# Designing a minibinder against a cupin domain

The target is a cupin type-2 domain-containing protein from Bacteroidota. Its site spans a set of strands bearing aromatic and aliphatic side chains, together with neighboring loops. The binder is a helical protein of 92 residues.

Target sequence: MKNTAKELQSIPIESTDINTIREVYNFTRTIEGKELSSFNLIRFIVNPDSLSDLDRHEAKEYWYFAKGNGLLYINGNEVQAKEGEVYFFDSLVTHQVKNLSHETNLEILSIWW

Starting binder: SEEDRKAYADREQFHRLLKEMMKLVAEFLNDDPDEDKFKDALEKLADFAEDVGQKDLADEVESLADAADNPRDIIAVLIDGLPKLYSIFADD

In silico complex, binder last:
Amino acid sequence: MKNTAKELQSIPIESTDINTIREVYNFTRTIEGKELSSFNLIRFIVNPDSLSDLDRHEAKEYWYFAKGNGLLYINGNEVQAKEGEVYFFDSLVTHQVKNLSHETNLEILSIWW
Amino acid sequence: SEEDRKAYADREQFHRLLKEMMKLVAEFLNDDPDEDKFKDALEKLADFAEDVGQKDLADEVESLADAADNPRDIIAVLIDGLPKLYSIFADD
């Protein structure tokens, strides 16, 4: 079967941050009578030279650096995050990223639950 | 110990699967899906779950993968399975 992201894009998309753009994707919760767990998939973009909001929450979260690099702060500790890497934030771990590029967006996929 | 080495290897393999799966999700969201790669990723996820003693999860992933017939459902199965495996392989 050949479906495209076009069908997925019929799902509402939100943008909430002044320094970032967020796309929120909702998925079917039931496949053939089996209920999937609730989860959230977000793609967010950090503008050039910009710092994301500092976040801290009970939900657990993975970040995948889909495009670009950043300076990632995890509980205040700096990490050079490279394109293609994944970082995990356990419950209540603070996280924030700065896009060090002057020209290109930093794109991150997040799964949180 | 050998138990420590296995735990480390399993955790490293989980992280490799996670990166592969997230890359596939990113490609799909950019309108460049490869359904065969998604199916392969689901098989690897189920096999890995079984190898690390999570047979109920492996069976669930396989059942959902058999029932999924479009990329959206396939992605949903991948994303549902990752948090369930996390509780086993996280550093806590």

Every structure and binding outcome here comes from prediction, not measurement. Each design adds binder mutations to the best design so far and is compared with it; mutations carry forward only where stated.

## Helix 1 and the target's strands

Q: What happens with A26S and N30W, both in helix 1?

A: The design ranks about the same. Binder position 26 trades the target's Leu109 for Tyr64, while Trp30 gives up a hydrogen bond to the target's Arg43 and rests against that residue and Ala66. The new contacts may offset the bond, or it may matter little.

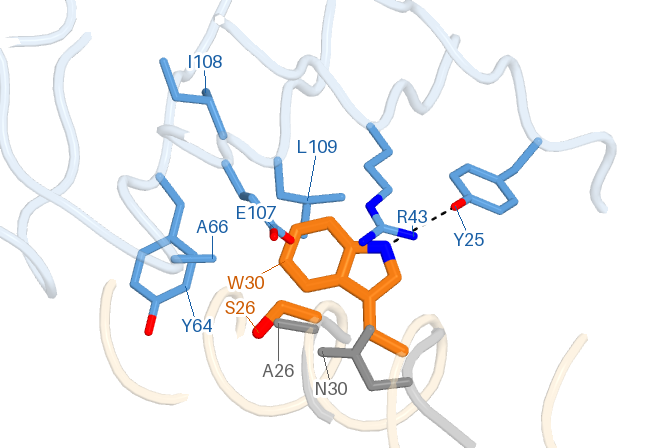
N30W and A26S near the target's Arg43, Tyr64, Ala66 and Leu109, with old side chains gray, new ones orange and target residues blue. Dashes in these pictures mark polar contacts in a single prediction; the description keeps to bonds found in a majority of the models.

Q: How about V25G in helix 1 with Y86F in helix 4?

A: The pair is predicted to impair binding. The binder's Val25 covered the target's Leu41 and Leu109, whereas glycine only grazes Leu109 and generally destabilizes helices. Binder Phe86 keeps the target's Tyr62 and Phe88 but loses Lys60 and Trp113. Either loss could be responsible.

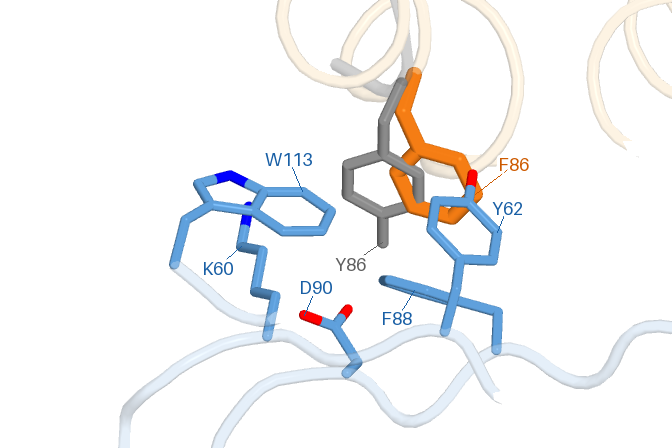
Y86F beside the target's Lys60, Tyr62, Phe88 and Trp113.

Q: What do K19E in helix 1 and E35A in helix 2 do?

A: Predicted binding is essentially unchanged. Binder Glu19 still touches the target's Val86 and adds a hydrogen bond to its backbone, without evident benefit. Binder position 35 was hardly in the interface to begin with.

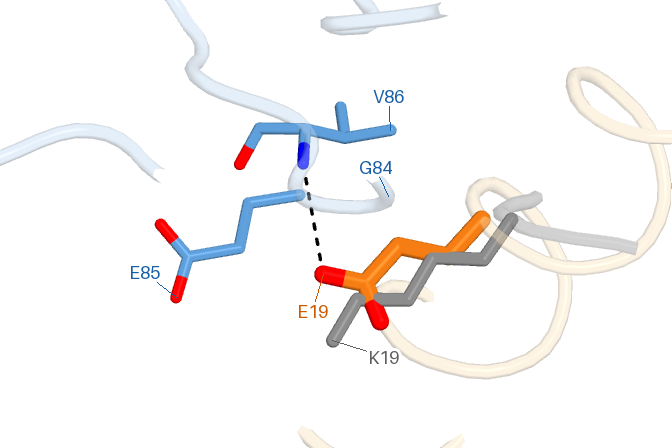
K19E beside the target's Gly84, Glu85 and Val86.

Q: And M22F in helix 1 with D73Q in helix 4?

A: This design is predicted to bind more tightly and becomes the best design so far. The binder's Met22 lay against the target's Tyr64, Leu109 and Ile111; phenylalanine keeps these and also reaches Tyr62 and Val86. Binder position 73 touches the target's Ile31 as before. A broad ring filling a hydrophobic patch is the likelier explanation, though neither mutation is tried alone.

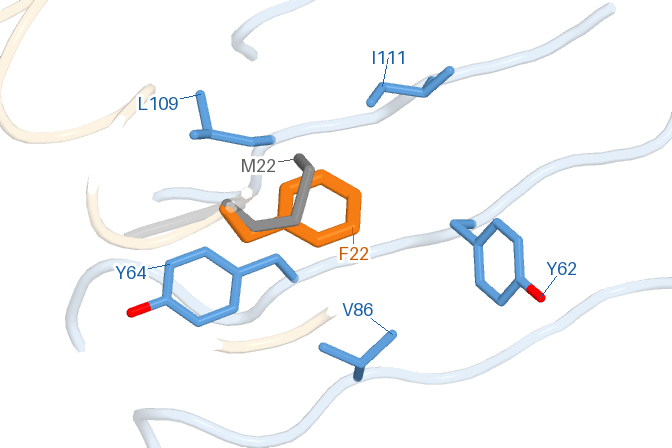
M22F among the target's Tyr62, Tyr64, Val86, Leu109 and Ile111.

## Helix 4 and its neighbors

Q: What comes of F22N in helix 1 with D80L in helix 4?

A: The design is far less likely to bind, by the model, which cannot place it reliably. Asparagine puts a small polar group where the binder's Phe22 covered hydrophobic surface. Leucine cannot make the side-chain hydrogen bonding that binder Asp80 offered the target's Ser37. Both changes may contribute.

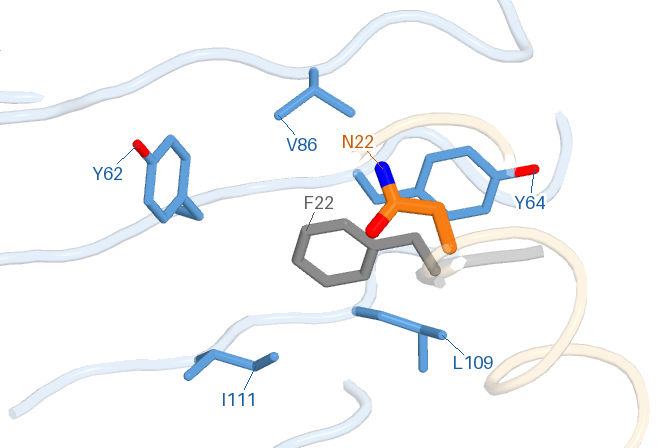
F22N, laid onto the earlier design's pose, among the target's Tyr62, Tyr64, Val86, Leu109 and Ile111.

Q: How does the binder fare with P33A in a loop and I79V in helix 4?

A: It ranks level with the best design so far. Binder position 33 has no lasting target contact in either form. The shorter Val79 loses the target's Phe27 but keeps Phe39 and Ile111, so a modest trim seems tolerated.

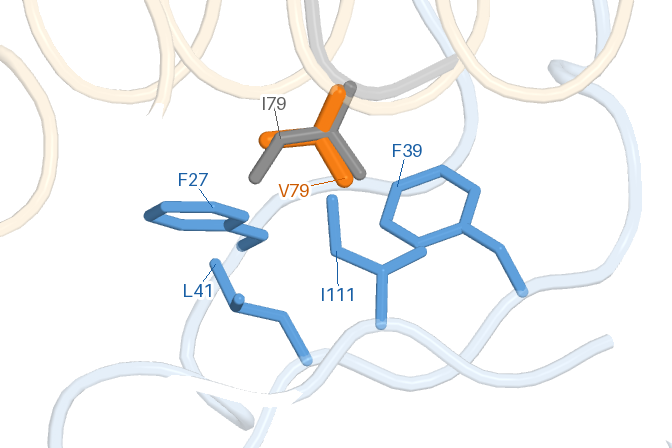
I79V near the target's Phe27, Phe39, Leu41 and Ile111.

Q: What about K19V in helix 1, plus D80I and Y86W in helix 4?

A: Together they are computed to be unfavorable. Binder position 19 remains marginal. Ile80 still touches the target's Leu36 and Phe39 but drops the hydrogen bonds to Ser37. Binder Trp86 exchanges the target's Lys60 for Tyr62 and loses a hydrogen bond to the target's Asp90. The binder also shifts, weakening any case against a single mutation.

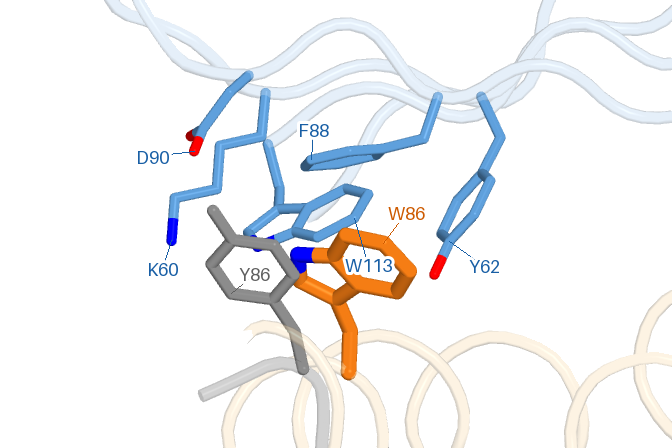
Y86W beside the target's Lys60, Tyr62, Phe88, Asp90 and Trp113.

Q: What follows from F28Y in helix 1, with D80Q and Y86H in helix 4?

A: The ranking hardly moves. Binder Tyr28 leaves the target's Thr4, Ala5 and Leu8, and Gln80 retains only the target's Leu36. Binder His86 stays against the target's Phe88 and Trp113 and hydrogen-bonds to Tyr62 instead of Asp90. That may compensate, but the bonds to the target's Ser37 appear dispensable here.

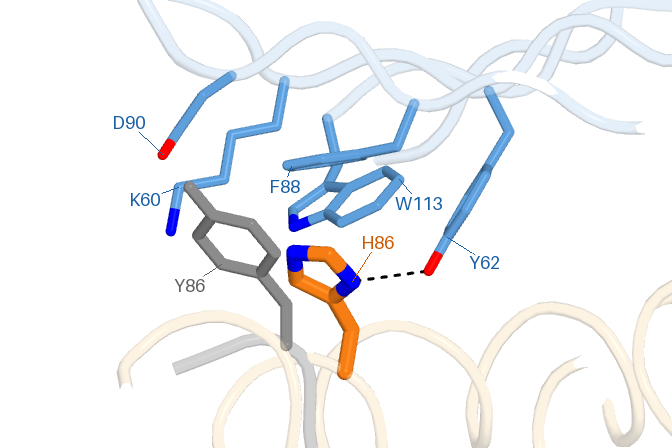
Y86H beside the target's Tyr62, Phe88, Asp90 and Trp113.

Q: What is the effect of A68N in a loop and I75F in helix 4?

A: The design ranks far lower. Binder Asn68 loses alanine's faint contact with the target's Ile31. Phe75 keeps the target's Phe27 and adds Leu41, but the binder moves, losing contacts with the target's Leu8, Glu32 and Lys34. The larger ring may be wedging the surfaces out of register.

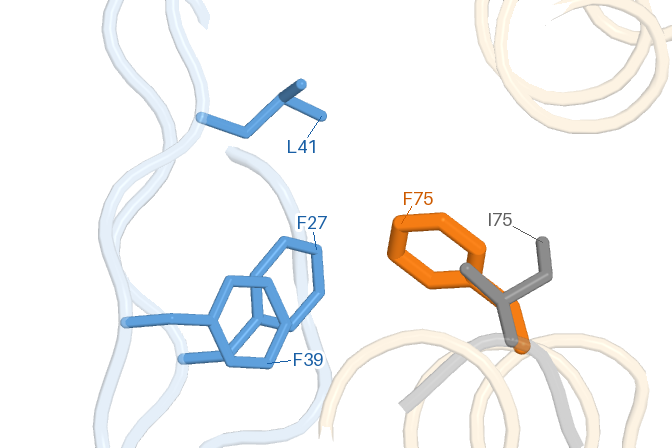
I75F near the target's Phe27, Phe39 and Leu41.

## Along the length of helix 1

Q: What do F14M, L18F and K19D do together in helix 1?

A: They are predicted to impair binding severely, and no dependable complex emerges. The binder's Leu18 sat against the target's Tyr62 and Val86, while Phe14 and Lys19 only brushed the site. Crowding at position 18 is plausible, as is aspartate's poor fit in a helix.

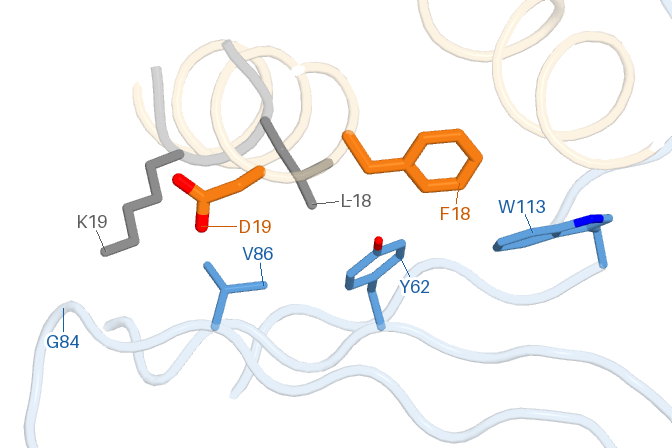
L18F and K19D near the target's Tyr62, Gly84, Val86 and Trp113.

Q: How do A26E in helix 1 and D91E near the binder's tail fare?

A: They are computed to be favorable, and both carry forward. The mutated residues' contacts do not explain why: binder Glu26 lies near the like-charged target Glu107, and Glu91 has no persistent partner. Elsewhere, the binder's Glu60 and Asp80 gain salt bridges to the target's Arg29, which may help.

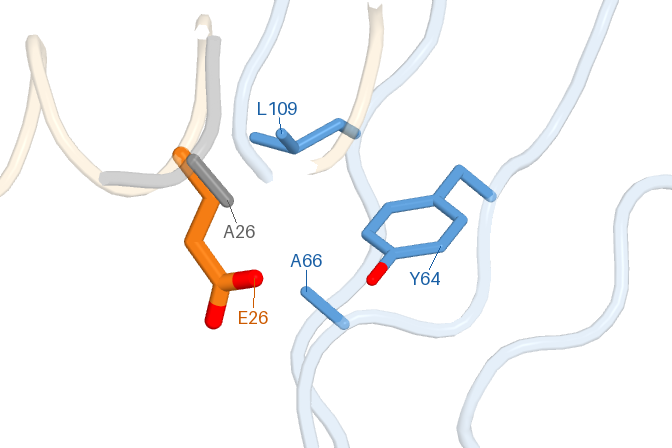
A26E near the target's Tyr64, Ala66 and Leu109.

Q: What about K19Y and F22I, both in helix 1?

A: This design is much less likely to bind, by the model, and its placement is uncertain. The binder's Lys19 touched only the target's Val86, whereas Phe22 spanned the patch from Tyr62 to Ile111. Isoleucine is hydrophobic too, but may be too short and branched to cover it.

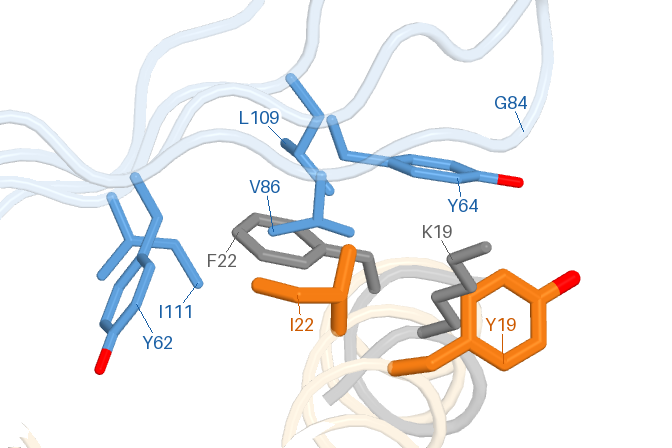
F22I and K19Y near the target's Tyr62, Tyr64, Val86, Leu109 and Ile111.

Q: And F22V and K23E in helix 1, with Y86K in helix 4?

A: The ranking falls steeply, with no trustworthy binding arrangement. Binder Lys23 merely skimmed the target's Tyr64. The bigger losses are probably the rings: valine covers far less than Phe22, and Lys86 brings positive charge to where tyrosine met the target's Lys60, Phe88 and Trp113.

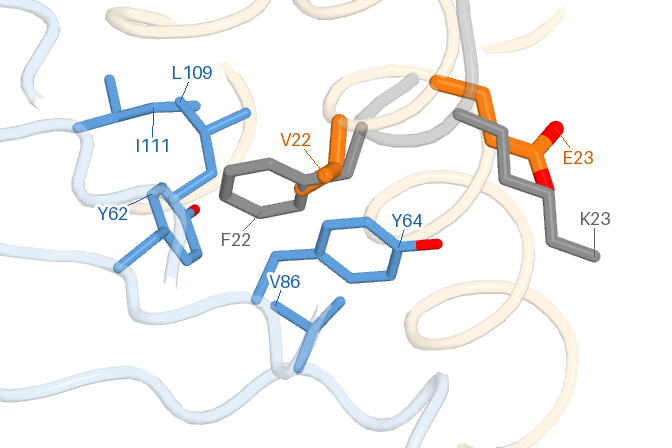
F22V and K23E near the target's Tyr62, Tyr64, Val86, Leu109 and Ile111.

Q: What results from L29E in helix 1 and V77Q in helix 4?

A: The design is predicted to bind far more weakly, and cannot be positioned with confidence. The binder's Leu29 nestled against the target's Tyr25, Leu41 and Arg43, while Val77 was peripheral. Burying a charge there is probably costly, even with an arginine nearby.

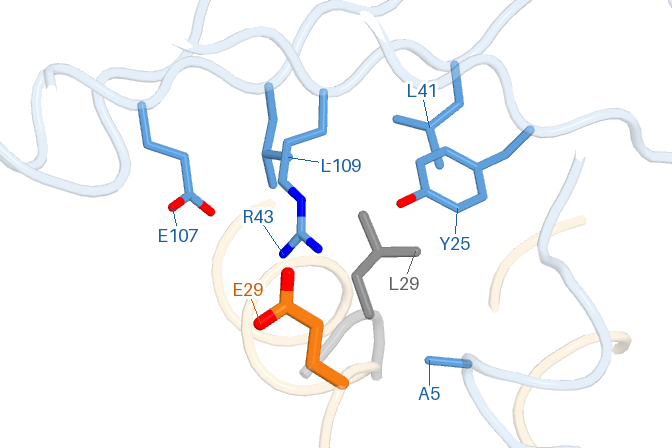
L29E, laid onto the earlier design's pose, near the target's Tyr25, Leu41 and Arg43.

## Across helices 1, 3 and 4

Q: What happens with L29I in helix 1, plus R72T and P83L in helix 4?

A: The design ranks higher, and all three mutations are kept. Binder Ile29 retains only the target's Tyr25. Thr72 keeps the target's Phe27 but gives up Asn3, Leu8 and a hydrogen bond to Asn26's backbone. Binder Leu83, however, reaches the target's Phe39 and Ile111 as well as Trp113, proline's sole partner.

The binder shifts, losing the salt bridges to the target's Arg29, while helix 3 gains contact with the target's Lys34 and Leu36. Fuller hydrophobic coverage and removal of a helix-straining proline could explain the gain, though the mutations are not separated.

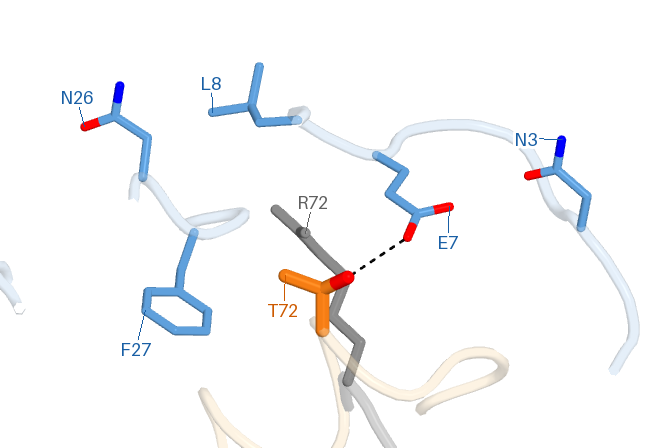
R72T near the target's Asn3, Leu8, Asn26 and Phe27.

Q: How about F22Y in helix 1 with L64I in helix 3?

A: The pair is computed to be strongly unfavorable. Binder Tyr22 loses the target's Val86 but hydrogen-bonds to the backbones of Tyr62 and Ile111. Binder Ile64 keeps the target's Lys34 and Leu36 and adds Ile31. These contacts do not explain the drop; burying a hydroxyl may cost more than its bonds repay.

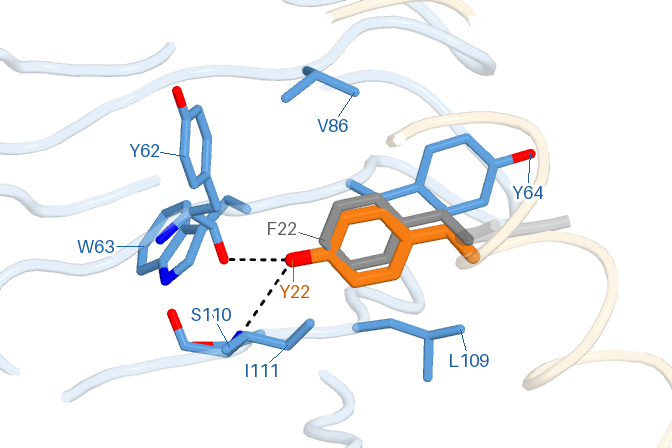
F22Y among the target's Tyr62, Tyr64, Val86, Leu109 and Ile111.

Q: What do I29V in helix 1, and V77K and D80Q in helix 4, bring?

A: Much weaker binding is predicted. Binder Val29 keeps the target's Tyr25 and adds Arg43, while Lys77 loses valine's light contact with the target's Ile31 and Leu36. Binder Gln80 leaves the target's Leu36 and Ser37 for Phe39. The binder slides, shedding further loop contacts. Since D80Q was tolerated in another combination, it is hard to blame alone.

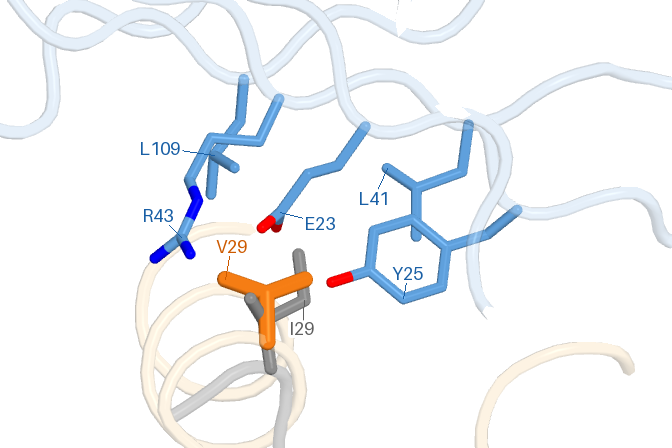
I29V near the target's Tyr25, Leu41 and Arg43.

## What this target wants

The best design overall carries M22F, A26E, L29I, R72T, D73Q, P83L and D91E. It ranks far higher than the start, with a confidently predicted interface.

Final binder: SEEDRKAYADREQFHRLLKEMFKLVEEFINDDPDEDKFKDALEKLADFAEDVGQKDLADEVESLADAADNPTQIIAVLIDGLLKLYSIFAED

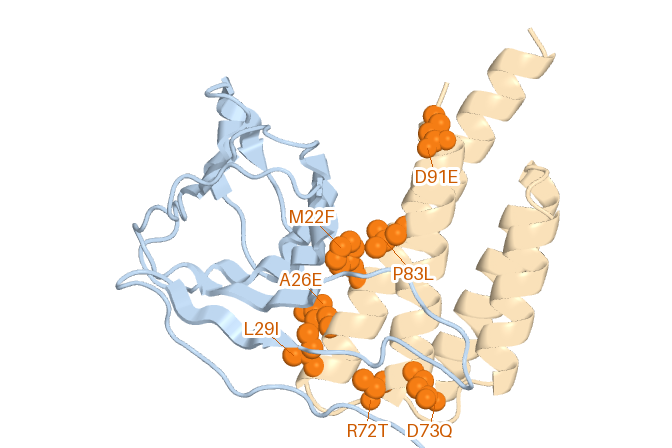
The final complex, with the target pale blue, the binder pale orange and side chains that differ from the start as orange spheres.

The predictions favor phenylalanine at binder position 22, against the target's Tyr62, Tyr64, Val86, Leu109 and Ile111. Every design replacing it with asparagine, isoleucine, valine or tyrosine ranks far lower, although each carries other mutations too. Around it, they favor aliphatic binder residues: Leu18, Val25, and leucine or isoleucine at 29.

On helix 4, they favor Ile75 against the target's Phe27, isoleucine or valine at 79, and Leu83 over the target's Phe39, Ile111 and Trp113. Tyrosine or histidine suits binder position 86, beside the target's Phe88 and Trp113. Binder Asp80, bonded to the target's Ser37, and Leu64, against the target's Lys34 and Leu36, are reasonable to keep. Binder positions 19, 26 and 30 allow some variation.

The predictions suggest avoiding charge at binder positions 29 and 86, glycine at 25, and extra bulk at 18 or 75. Above all, they favor a close hydrophobic fit; an added hydrogen bond is no assurance of a better design.